Interviewer: The target is a transposase from Cyanophyceae, possibly one domain of it: MVSLLKPRKLVIRESKISYKSSEIHPLGRFVTEEAVCLKFKIKFEDIYVVECWRYVVYVHGKGLSKFVSYADFPPIIGVAPPTASEIAKWRRRWLKQHHFINRKQAPRWWARFFAIQFDKSIEEKFLHEWGKLIGLIKFAFHEEILQQLRNCYRHNKELLEVPS
The starting binder is a minibinder of 63 residues: MDDEDELLEKVFRMMDDFNKEIEELRKKAKKGGGDFDEEEYEELLRRMMERFEKFLEEYEENE

This is the structural model for those sequences.
């Protein structure tokens, strides 16, 4: 019997991500419209374009035009989990952008972003992969935020453990 | 020191400069009581991207 406790509605949207370099940046896989919406507090329709250049990302939308780092985007699982090399590159850029004393400066919207990913995980194995990813990047989070994510993870895991 | 790290420091400085120029344009538009002049804005972005591409080309040449 197949569990349908948390059905996942797939929404097909035309991508607003534009790659402006022949070489795709190793961290380009972390650039998503969902993260842009949360980071800048705008709707999907308010994104005009997200341009992935060789070393930086340009975000253009309603009332918004800004260059940001690839490390401003939280790592994601995507089609396959990120490699150790991709995480190391992300960590290096994160630490370079944040002074030593402030390295636990992951913004609050990251907690919301990851909580949404947990909620979208319809199988325990997908949820587990997200949990492993959080473990790899936990150095960037304040402890209060980590506890919120642990609670959210546990809640979603319990929801997926339904007797048949 | 990794060559990528040195390049990234220069890229981040250019990124900060571009963001400052954009923010000044936004402040100017607000003082004028309206939205961006979209054509002026697009032209600024085009020139910024050209400078950025030229920097990367020169850096790779001297690598």
């Amino acid at each position: 019997m197949v569990s349908l406790l948390k059905p996942r509605k797939l929404v097909i949207r035309e991508s607003k991500i534009s790659y402006k370099s022949s070489e795709i940046h190793p961290l380009g896989r972390f650039v998503t419209e969902e993260a842009v919406c949360l980071k800048f507090k705008i709707k999907f329709e308010d994104i005009y374009v997200v341009e992935c250049w060789r070393y930086v990302v340009y975000v253009h939308g309603k009332g918004l035009s800004k260059f940001v780092s690839y490390a401003d985007f939280p790592p994601i699982i995507g089609v396959a989990p990120p490699t150790a090399s991709e995480i190391a590159k992300w960590r290096r850029r994160w630490l370079k952008q944040h002074h030593f004393i402030n390295r636990k400066q992951a913004p609050r919207w990251w907690a919301r972003f990851f909580a949404i990913q947990f909620d979208k995980s319809i199988e325990e194995k997908f949820l587990h992969e997200w949990g492993k990813l959080i473990g790899l990047i936990k150095f960037a989070f304040h402890e209060e935020i980590l506890q919120q994510l642990r609670n959210c993870y546990r809640h979603n895991k319990e929801l997926l453990e339904v007797p048949s | 020191m990794d060559d990528e790290d040195e390049l990234l420091e220069k890229v981040f400085r250019m990124m900060d400069d571009f963001n400052k120029e954009i923010e000044e344009l936004r402040k100017k538009a607000k003082k004028g009581g309206g939205d961006f002049d979209e054509e002026e804005y697009e032209e600024l972005l085009r020139r910024m991207m050209e400078r950025f591409e030229k920097f990367l080309e020169e850096y790779e040449e001297n690598e």
Which part of the target does it face, and how far can the outcomes be trusted?

Designer: The site has two characters. Target strands and loops offer Trp53, Tyr55, Val56, Tyr58, Phe67 and Val68, while a target helix offers the positive Lys89, Arg92, Arg93 and Lys96. Binder helix 1 spans both areas, and helix 2 covers more of the strands and loops. Structures and outcomes alike are a prediction model's opinion of the interface; nothing here is measured in a lab.

Interviewer: The first candidate carries Asp5 to Ser, Glu9 to Gln, Phe12 to Ala and Leu56 to Phe. How does it fare?

Designer: It underperforms the starting design in silico, so the start remains the best design so far. There, binder Asp5 and Glu9 form salt bridges with target Arg92 and Lys96, Phe12 packs against Lys96 and Gln97, and Leu56 in helix 2 covers Arg54 and Tyr55. The model finds no trustworthy placement for the new side chains. Losing two negative charges beside a basic helix probably hurts, but the four mutations can't be separated.

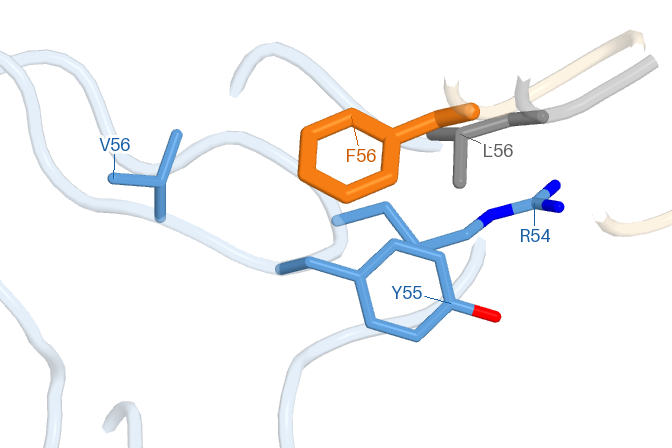
Close-up of Leu56 to Phe, old side chain gray and new one orange, with target Arg54, Tyr55 and Val56 in blue. Dashes in these pictures mark polar contacts in a single prediction; a bond that most other predictions lack is treated as absent in the text.

Interviewer: Next, Asp5 to Met, Val11 to Ala, Arg26 to Tyr and Tyr41 to Phe, again on the starting design?

Designer: Predicted affinity is lower, and the start stays in front. Val11 packs on target Tyr55, Arg26 near the end of helix 1 hydrogen-bonds to the backbone of Gly63, and Tyr41 in helix 2 hydrogen-bonds to Tyr58 and Ser65. The new contacts can't be read with confidence. Met5 can't replace the charge of Asp5, a likely part of the cost, though the blame is shared.

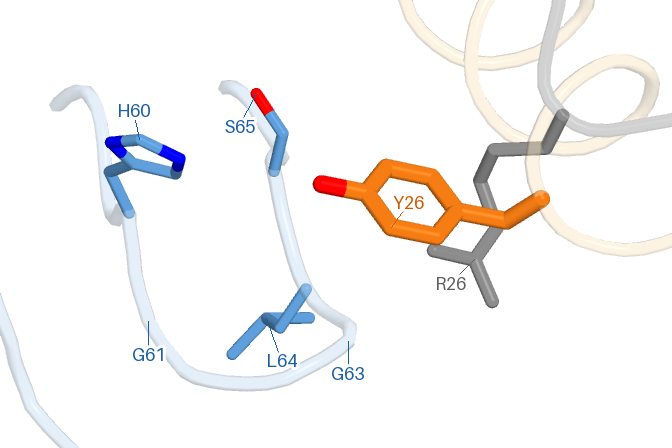
Close-up of Arg26 to Tyr, with target His60, Gly61, Gly63, Leu64 and Ser65.

Interviewer: What about a single mutation, Leu8 to Glu in helix 1?

Designer: It is predicted to boost binding, and Glu8 is carried forward. Leu8 only packs on target Arg93. Glu8 forms salt bridges with Lys89 and Arg93, hydrogen-bonds to His25 and touches Tyr55. With nothing else changed, the gain belongs to this mutation, and a negative charge among positive neighbors is the likely reason.

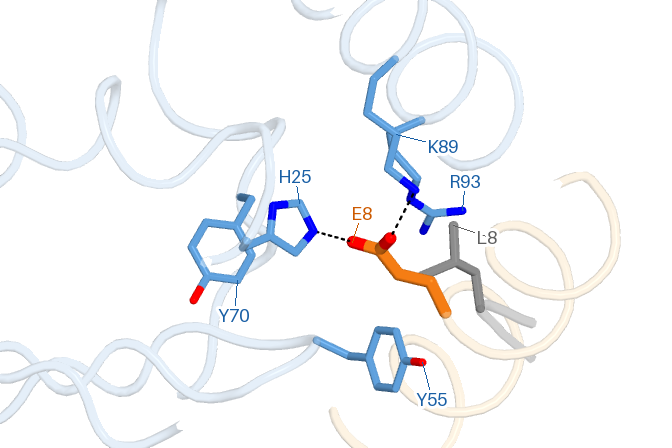
Close-up of Leu8 to Glu, with target His25, Tyr55, Tyr70, Lys89 and Arg93.

Interviewer: With Glu8 in place, Glu43 to Arg in helix 2?

Designer: The score is essentially level, so the best design so far is unchanged. Neither Glu43 nor Arg43 keeps a steady contact with the target, which fits the flat result. Elsewhere, Glu6 gains a salt bridge with Lys96 while Met15 and Ile22 lose some packing.

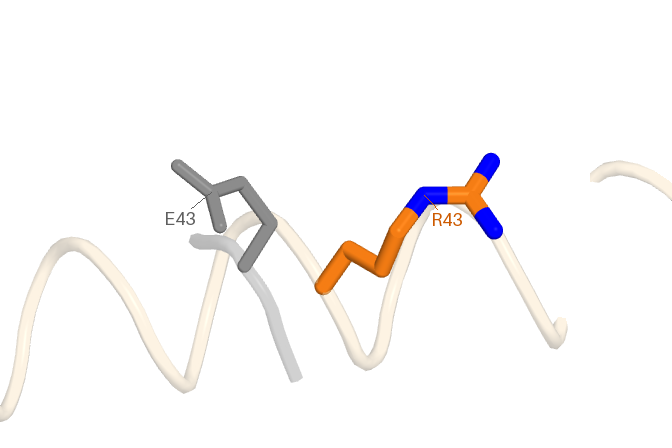
Close-up of Glu43 to Arg, with no target residue close enough to be drawn.

Interviewer: Then Phe12 to Met, Asn19 to Arg, Leu56 to Lys and Glu60 to Lys together?

Designer: This one is far inferior by the score and is dropped. In the best design so far, Phe12 packs on target Ser69 and Gln97, Asn19 hydrogen-bonds to the backbone of Phe67, Leu56 packs on Tyr55, and Glu60 pairs with Arg54. None of the replacements has a reliable modelled position. Lys60 would put a positive charge near Arg54, a plausible penalty, but not one that can be isolated.

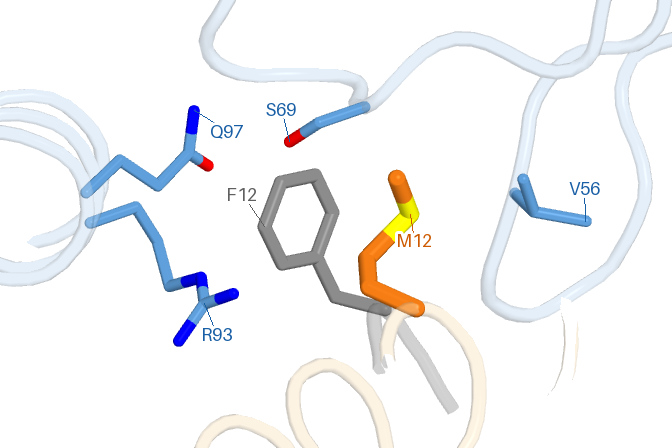
Close-up of Phe12 to Met, with target Val56, Ser69, Arg93 and Gln97.

Interviewer: Now Met1 to Gln in the leading loop, with Glu9 to Asp in helix 1?

Designer: The pair outperforms in silico, and both mutations are kept. Met1 has no steady contact, and Gln1 makes only a marginal one with Arg92. Glu9 has a salt bridge with target Arg93 and packs on Lys96; Asp9 pairs with both. Keeping the negative charge suits these two residues, though the pair was tried only together.

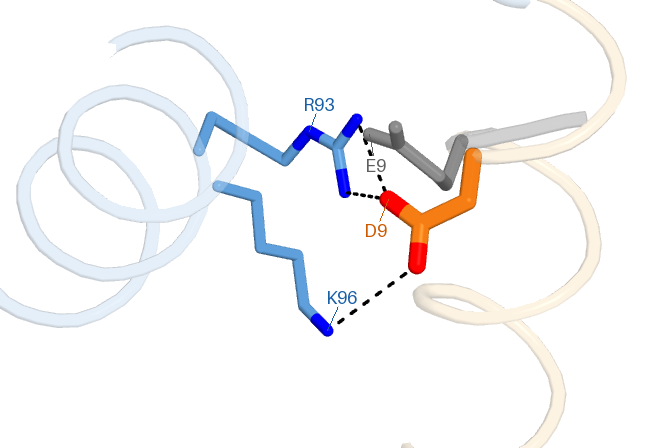
Close-up of Glu9 to Asp, with target Arg93 and Lys96.

Interviewer: On that design, Asp5 to Tyr, Leu7 to Val, Tyr41 to Met and Leu45 to Trp?

Designer: Binding is expected to be much weaker, so this candidate is set aside. Asp5 pairs with target Lys89 and Arg92, Leu7 packs on Tyr55, Tyr41 lies on His60 and Ser65, and Leu45 covers Tyr58. The replacements have no dependable pose. Tyr5 gives up a negative charge, a probable loss, while the other three changes remain untested alone.

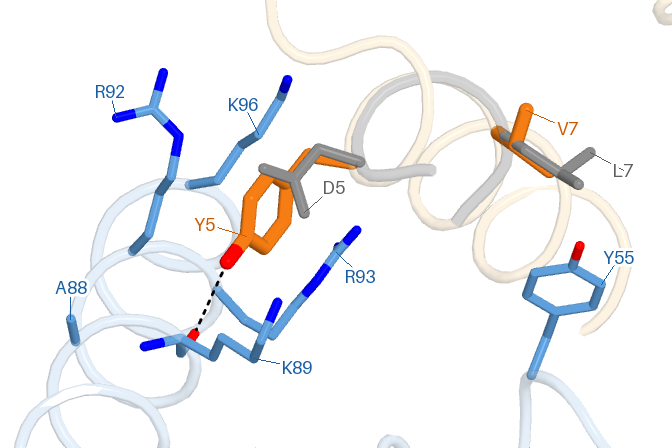
Close-up of Asp5 to Tyr and Leu7 to Val, with target Tyr55, Ala88, Lys89, Arg92, Arg93 and Lys96.

Interviewer: And Asp5 to Glu, Phe36 to Leu, Leu56 to Ile and Glu63 to Asn?

Designer: Predicted affinity is higher, and all four carry forward. Asp5 has salt bridges with target Lys89 and Arg92; Glu5 keeps those and adds Arg93. Ile56 still packs on Tyr55 as Leu56 did, and positions 36 and 63, both in loops, have no steady contact before or after. The longer acidic side chain at position 5 may help, but the group shares the credit.

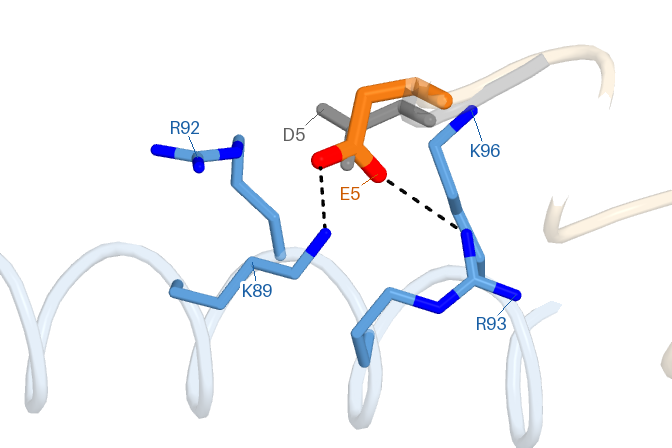
Close-up of Asp5 to Glu, with target Lys89, Arg92, Arg93 and Lys96.

Interviewer: What follows from Glu5 to Lys, Glu38 to Leu, Tyr41 to Leu and Leu45 to Tyr?

Designer: It is predicted to diminish binding severely, and the best design so far stands. Glu5 holds its three basic partners, Glu38 hydrogen-bonds to target His60, Tyr41 packs on His60 and Ser65, and Leu45 on Tyr58 and Phe67. The new contacts are too uncertain to interpret. Lys5 would face Lys89, Arg92 and Arg93 with like charge, a likely contributor among four.

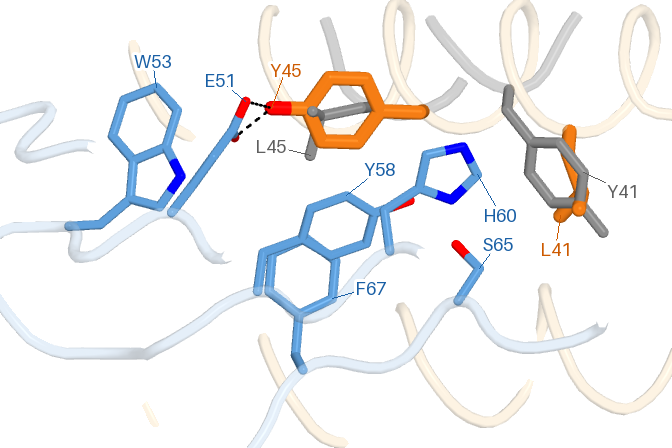
Close-up of Leu45 to Tyr and Tyr41 to Leu, with target Glu51, Trp53, Tyr58, His60, Ser65 and Phe67.

Interviewer: Glu8 to Gln, Phe18 to Met, Tyr41 to Glu and Ile56 to Leu?

Designer: By the score it is far inferior, and nothing is carried over. Met18 still packs on target Phe67, and Leu56 on Tyr55. Glu41 hydrogen-bonds to Tyr58 and His60 but loses Ser65. Gln8 keeps only Arg93, without the hydrogen bond to His25 or the salt bridge with Lys89. That lost charge is a reasonable suspect, not a proven one.

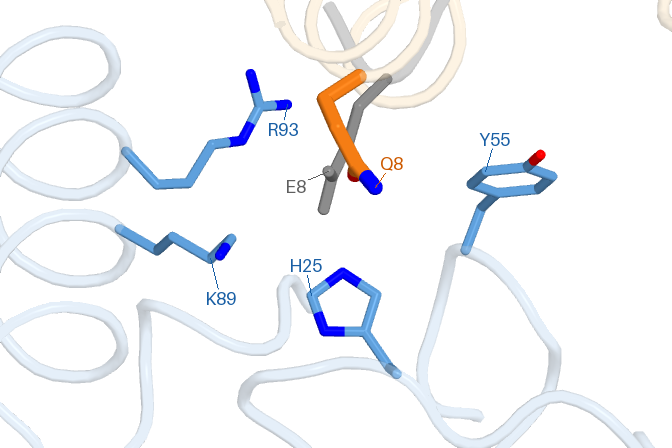
Close-up of Glu8 to Gln, with target His25, Tyr55, Lys89 and Arg93.

Interviewer: Two changes now: Glu5 to Gln and Met49 to Leu?

Designer: The pair underperforms by a wide margin in silico and goes no further. Gln5 keeps a hydrogen bond to target Arg92 but none of Glu5's salt bridges. In helix 2, Leu49 packs on Trp53 and Phe67 as Met49 did, and also reaches Tyr58. Neutralizing position 5 looks the likelier cause, though Leu49 can't be cleared.

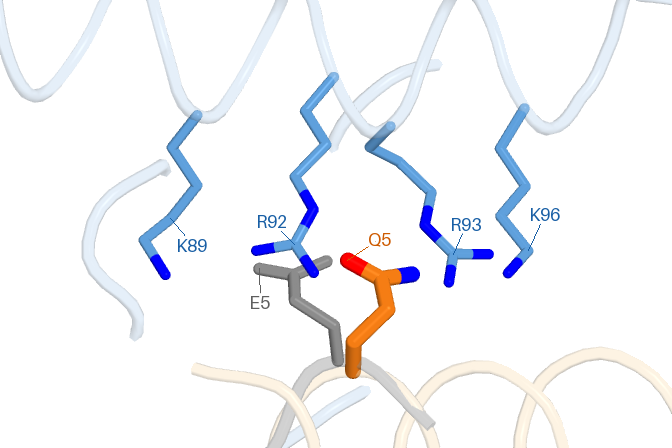
Close-up of Glu5 to Gln, with target Lys89, Arg92, Arg93 and Lys96.

Interviewer: Glu5 to Lys again, this time with Leu7 to Phe, Phe12 to Trp and Met48 to Phe?

Designer: It is expected to reduce affinity greatly, so the best design so far holds. Leu7 packs on target Tyr55, Phe12 on Ser69 and Gln97, and Met48 in helix 2 on Phe67. The model can't place the new side chains convincingly. Lys5 again sets positive against positive, a likely problem, but the larger aromatic groups may matter too.

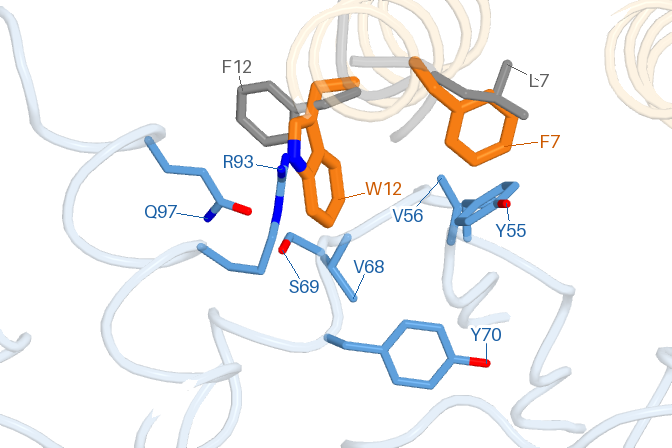
Close-up of Phe12 to Trp and Leu7 to Phe, the variant laid onto the earlier design's pose, with target Tyr55, Val56, Val68, Ser69, Tyr70, Arg93 and Gln97.

Interviewer: Leu7 to Tyr with Ile56 to Lys?

Designer: Predicted affinity is lower, and neither mutation is kept. Tyr7 still packs on target Tyr55, but Lys56 loses the contact Ile56 had with that same residue. Swapping a greasy side chain for a charged one probably costs packing there, although the two changes come together.

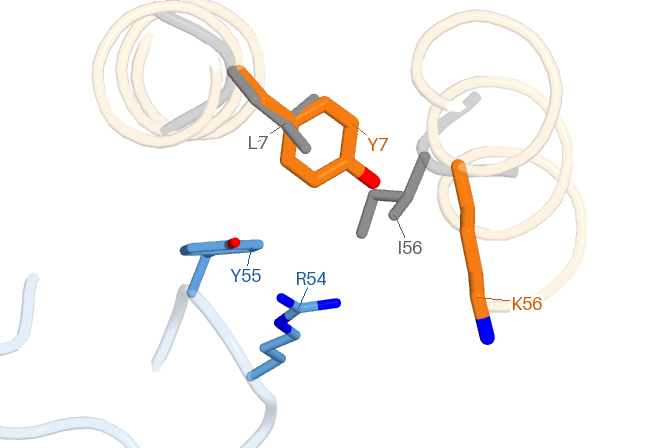
Close-up of Leu7 to Tyr and Ile56 to Lys, with target Arg54 and Tyr55.

Interviewer: Met15 to Asn alone, in the middle of helix 1?

Designer: It is predicted to diminish binding strongly, and this time one mutation bears the responsibility. Met15 packs on target Val56, Phe67 and Val68; Asn15 keeps only Phe67. A shorter, more polar side chain likely covers this greasy patch poorly. Met15 stays.

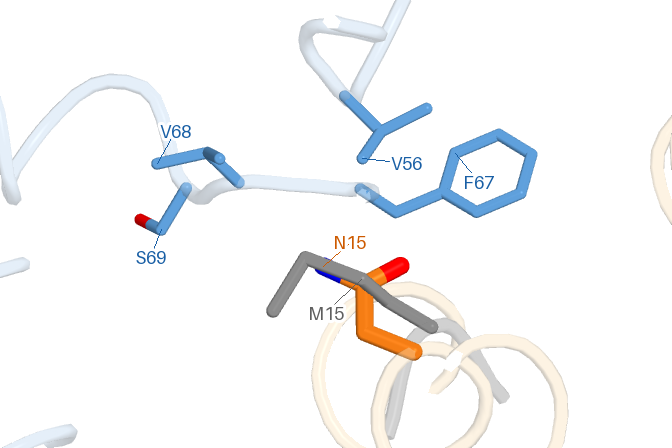
Close-up of Met15 to Asn, with target Val56, Phe67, Val68 and Ser69.

Interviewer: Leu7 to Ile and Met48 to Arg?

Designer: This candidate is much inferior by the score and is rejected. Ile7 retains packing on target Tyr55, whereas Arg48 has no steady contact where Met48 packed on Phe67. Losing a greasy side chain beside Phe67 is a plausible reason, but Ile7 shares the test.

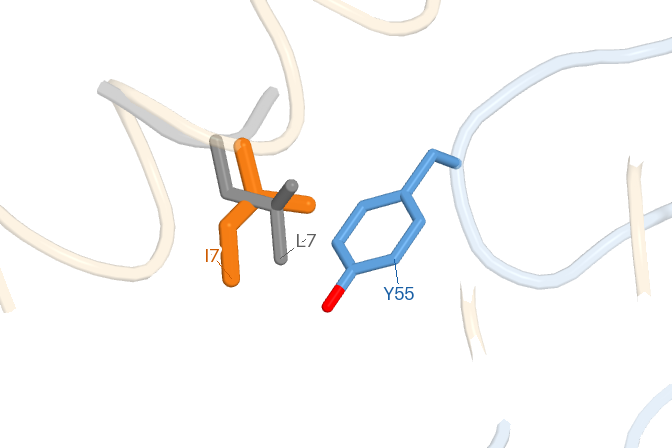
Close-up of Leu7 to Ile, with target Tyr55.

Interviewer: Phe12 to Gln, Met15 to Lys, Tyr41 to Phe and Leu45 to Thr?

Designer: The group is expected to enhance affinity, and all four mutations join the best design so far. Gln12 trades packing on target Ser69 and Gln97 for a hydrogen bond to the backbone of Tyr55. Lys15 keeps Met15's contacts with Val56, Phe67 and Val68, perhaps because its long carbon chain can still cover them. Phe41 packs on Gly63, Leu64 and Ser65, while Thr45 exchanges Tyr58 and Phe67 for Ser65. No single change can claim the gain.

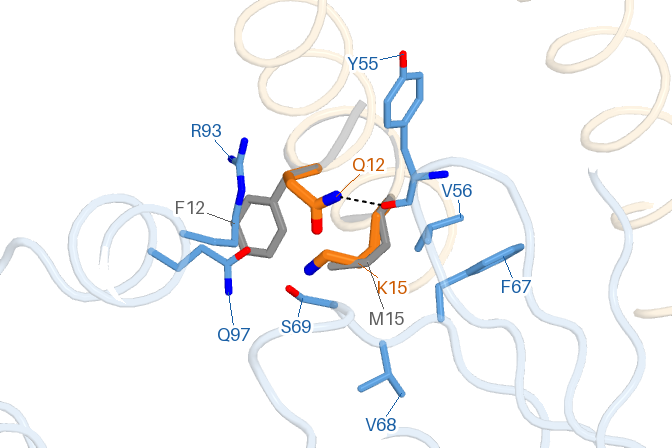
Close-up of Met15 to Lys and Phe12 to Gln, with target Tyr55, Val56, Phe67, Val68, Ser69, Arg93 and Gln97.

Interviewer: Building on those, Glu4 to Asp, Leu7 to Lys, Phe41 to Pro and Met49 to Leu?

Designer: Far worse in silico, so the design is left as it was. Asp4 keeps its salt bridge with target Arg54 and hydrogen bond to Tyr55, Lys7 still touches Tyr55, and Leu49 swaps Tyr58 for Trp53 while holding Phe67. Pro41, however, loses all of Phe41's packing. Proline also fits poorly inside a helix, so it is a strong suspect within the group.

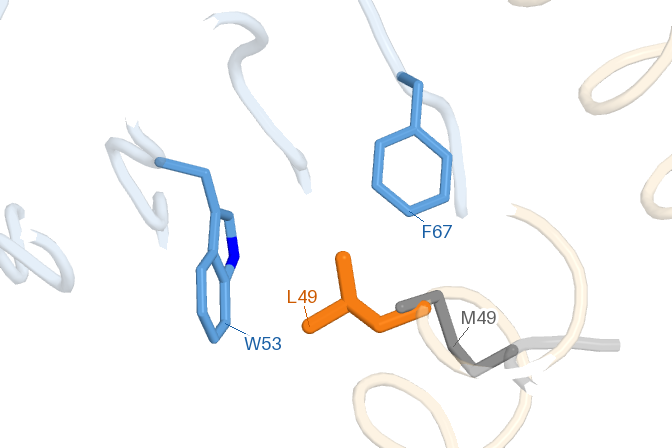
Close-up of Met49 to Leu, the old binder laid onto the new pose, with target Trp53 and Phe67.

Interviewer: And Met48 to Ile with Glu53 to Lys, both in helix 2?

Designer: Binding is predicted to drop sharply, and both are discarded. Ile48 still packs on target Phe67, and Lys53 on Trp53. Glu53 sits near target Glu51, so Lys might have been expected to ease a like-charge clash. Some contacts from Ile22, Arg26 and Phe41 disappear, but others appear, and the contacts don't clearly explain so large a fall.

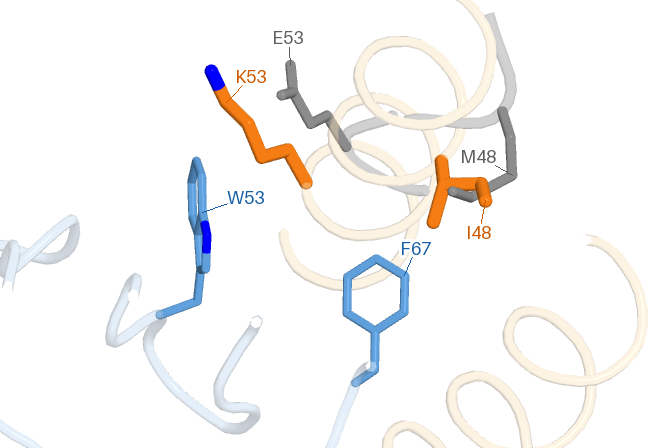
Close-up of Met48 to Ile and Glu53 to Lys, the old binder laid onto the new pose, with target Trp53 and Phe67.

Interviewer: Which design ends up on top?

Designer: The one that took in Gln12, Lys15, Phe41 and Thr45, on top of Gln1, Glu5, Glu8, Asp9, Leu36, Ile56 and Asn63. It is predicted to bind far better than the start, with a confident modelled interface, though whether it really binds is unknown.
The full sequence: QDDEEELEDKVQRMKDDFNKEIEELRKKAKKGGGDLDEEEFEELTRRMMERFEKFIEEYEENN

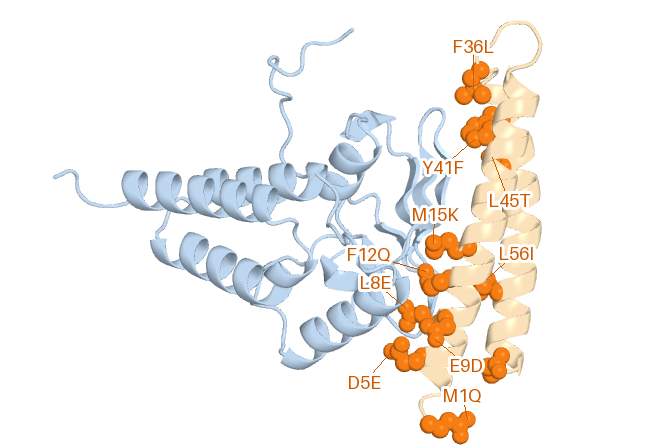
The whole final complex, target pale blue and binder pale orange, with side chains that differ from the start shown as orange spheres.

Interviewer: What does this target want from a binder?

Designer: The predictions favor negative charge on helix 1 facing target Lys89, Arg92, Arg93 and Lys96. Glu8 has the clearest support, since it was tested alone. Glu5 and Asp9 fit the same pattern, and every neutral or positive replacement at position 5 sits in a losing candidate, always with other changes.

Position 15 needs length to cover Val56, Phe67 and Val68: Asn fails alone, while Lys succeeds within a group. Leu7 near Tyr55 and Met48 near Phe67 are best left alone for now, as every candidate that changes them loses, though never in isolation. At position 56, a greasy side chain looks safer than Lys. Position 41 favors Phe in its latest setting, yet Phe also appears in an early losing group, so context matters. Position 12 accepts Gln, and position 45 accepts Thr, where the bulkier Trp and Tyr appear only in losing groups.

What to avoid is positive charge facing the basic helix, proline within helix 2, and short polar side chains over the greasy patch. The first two warnings rest on grouped mutations, so they remain likely rather than settled.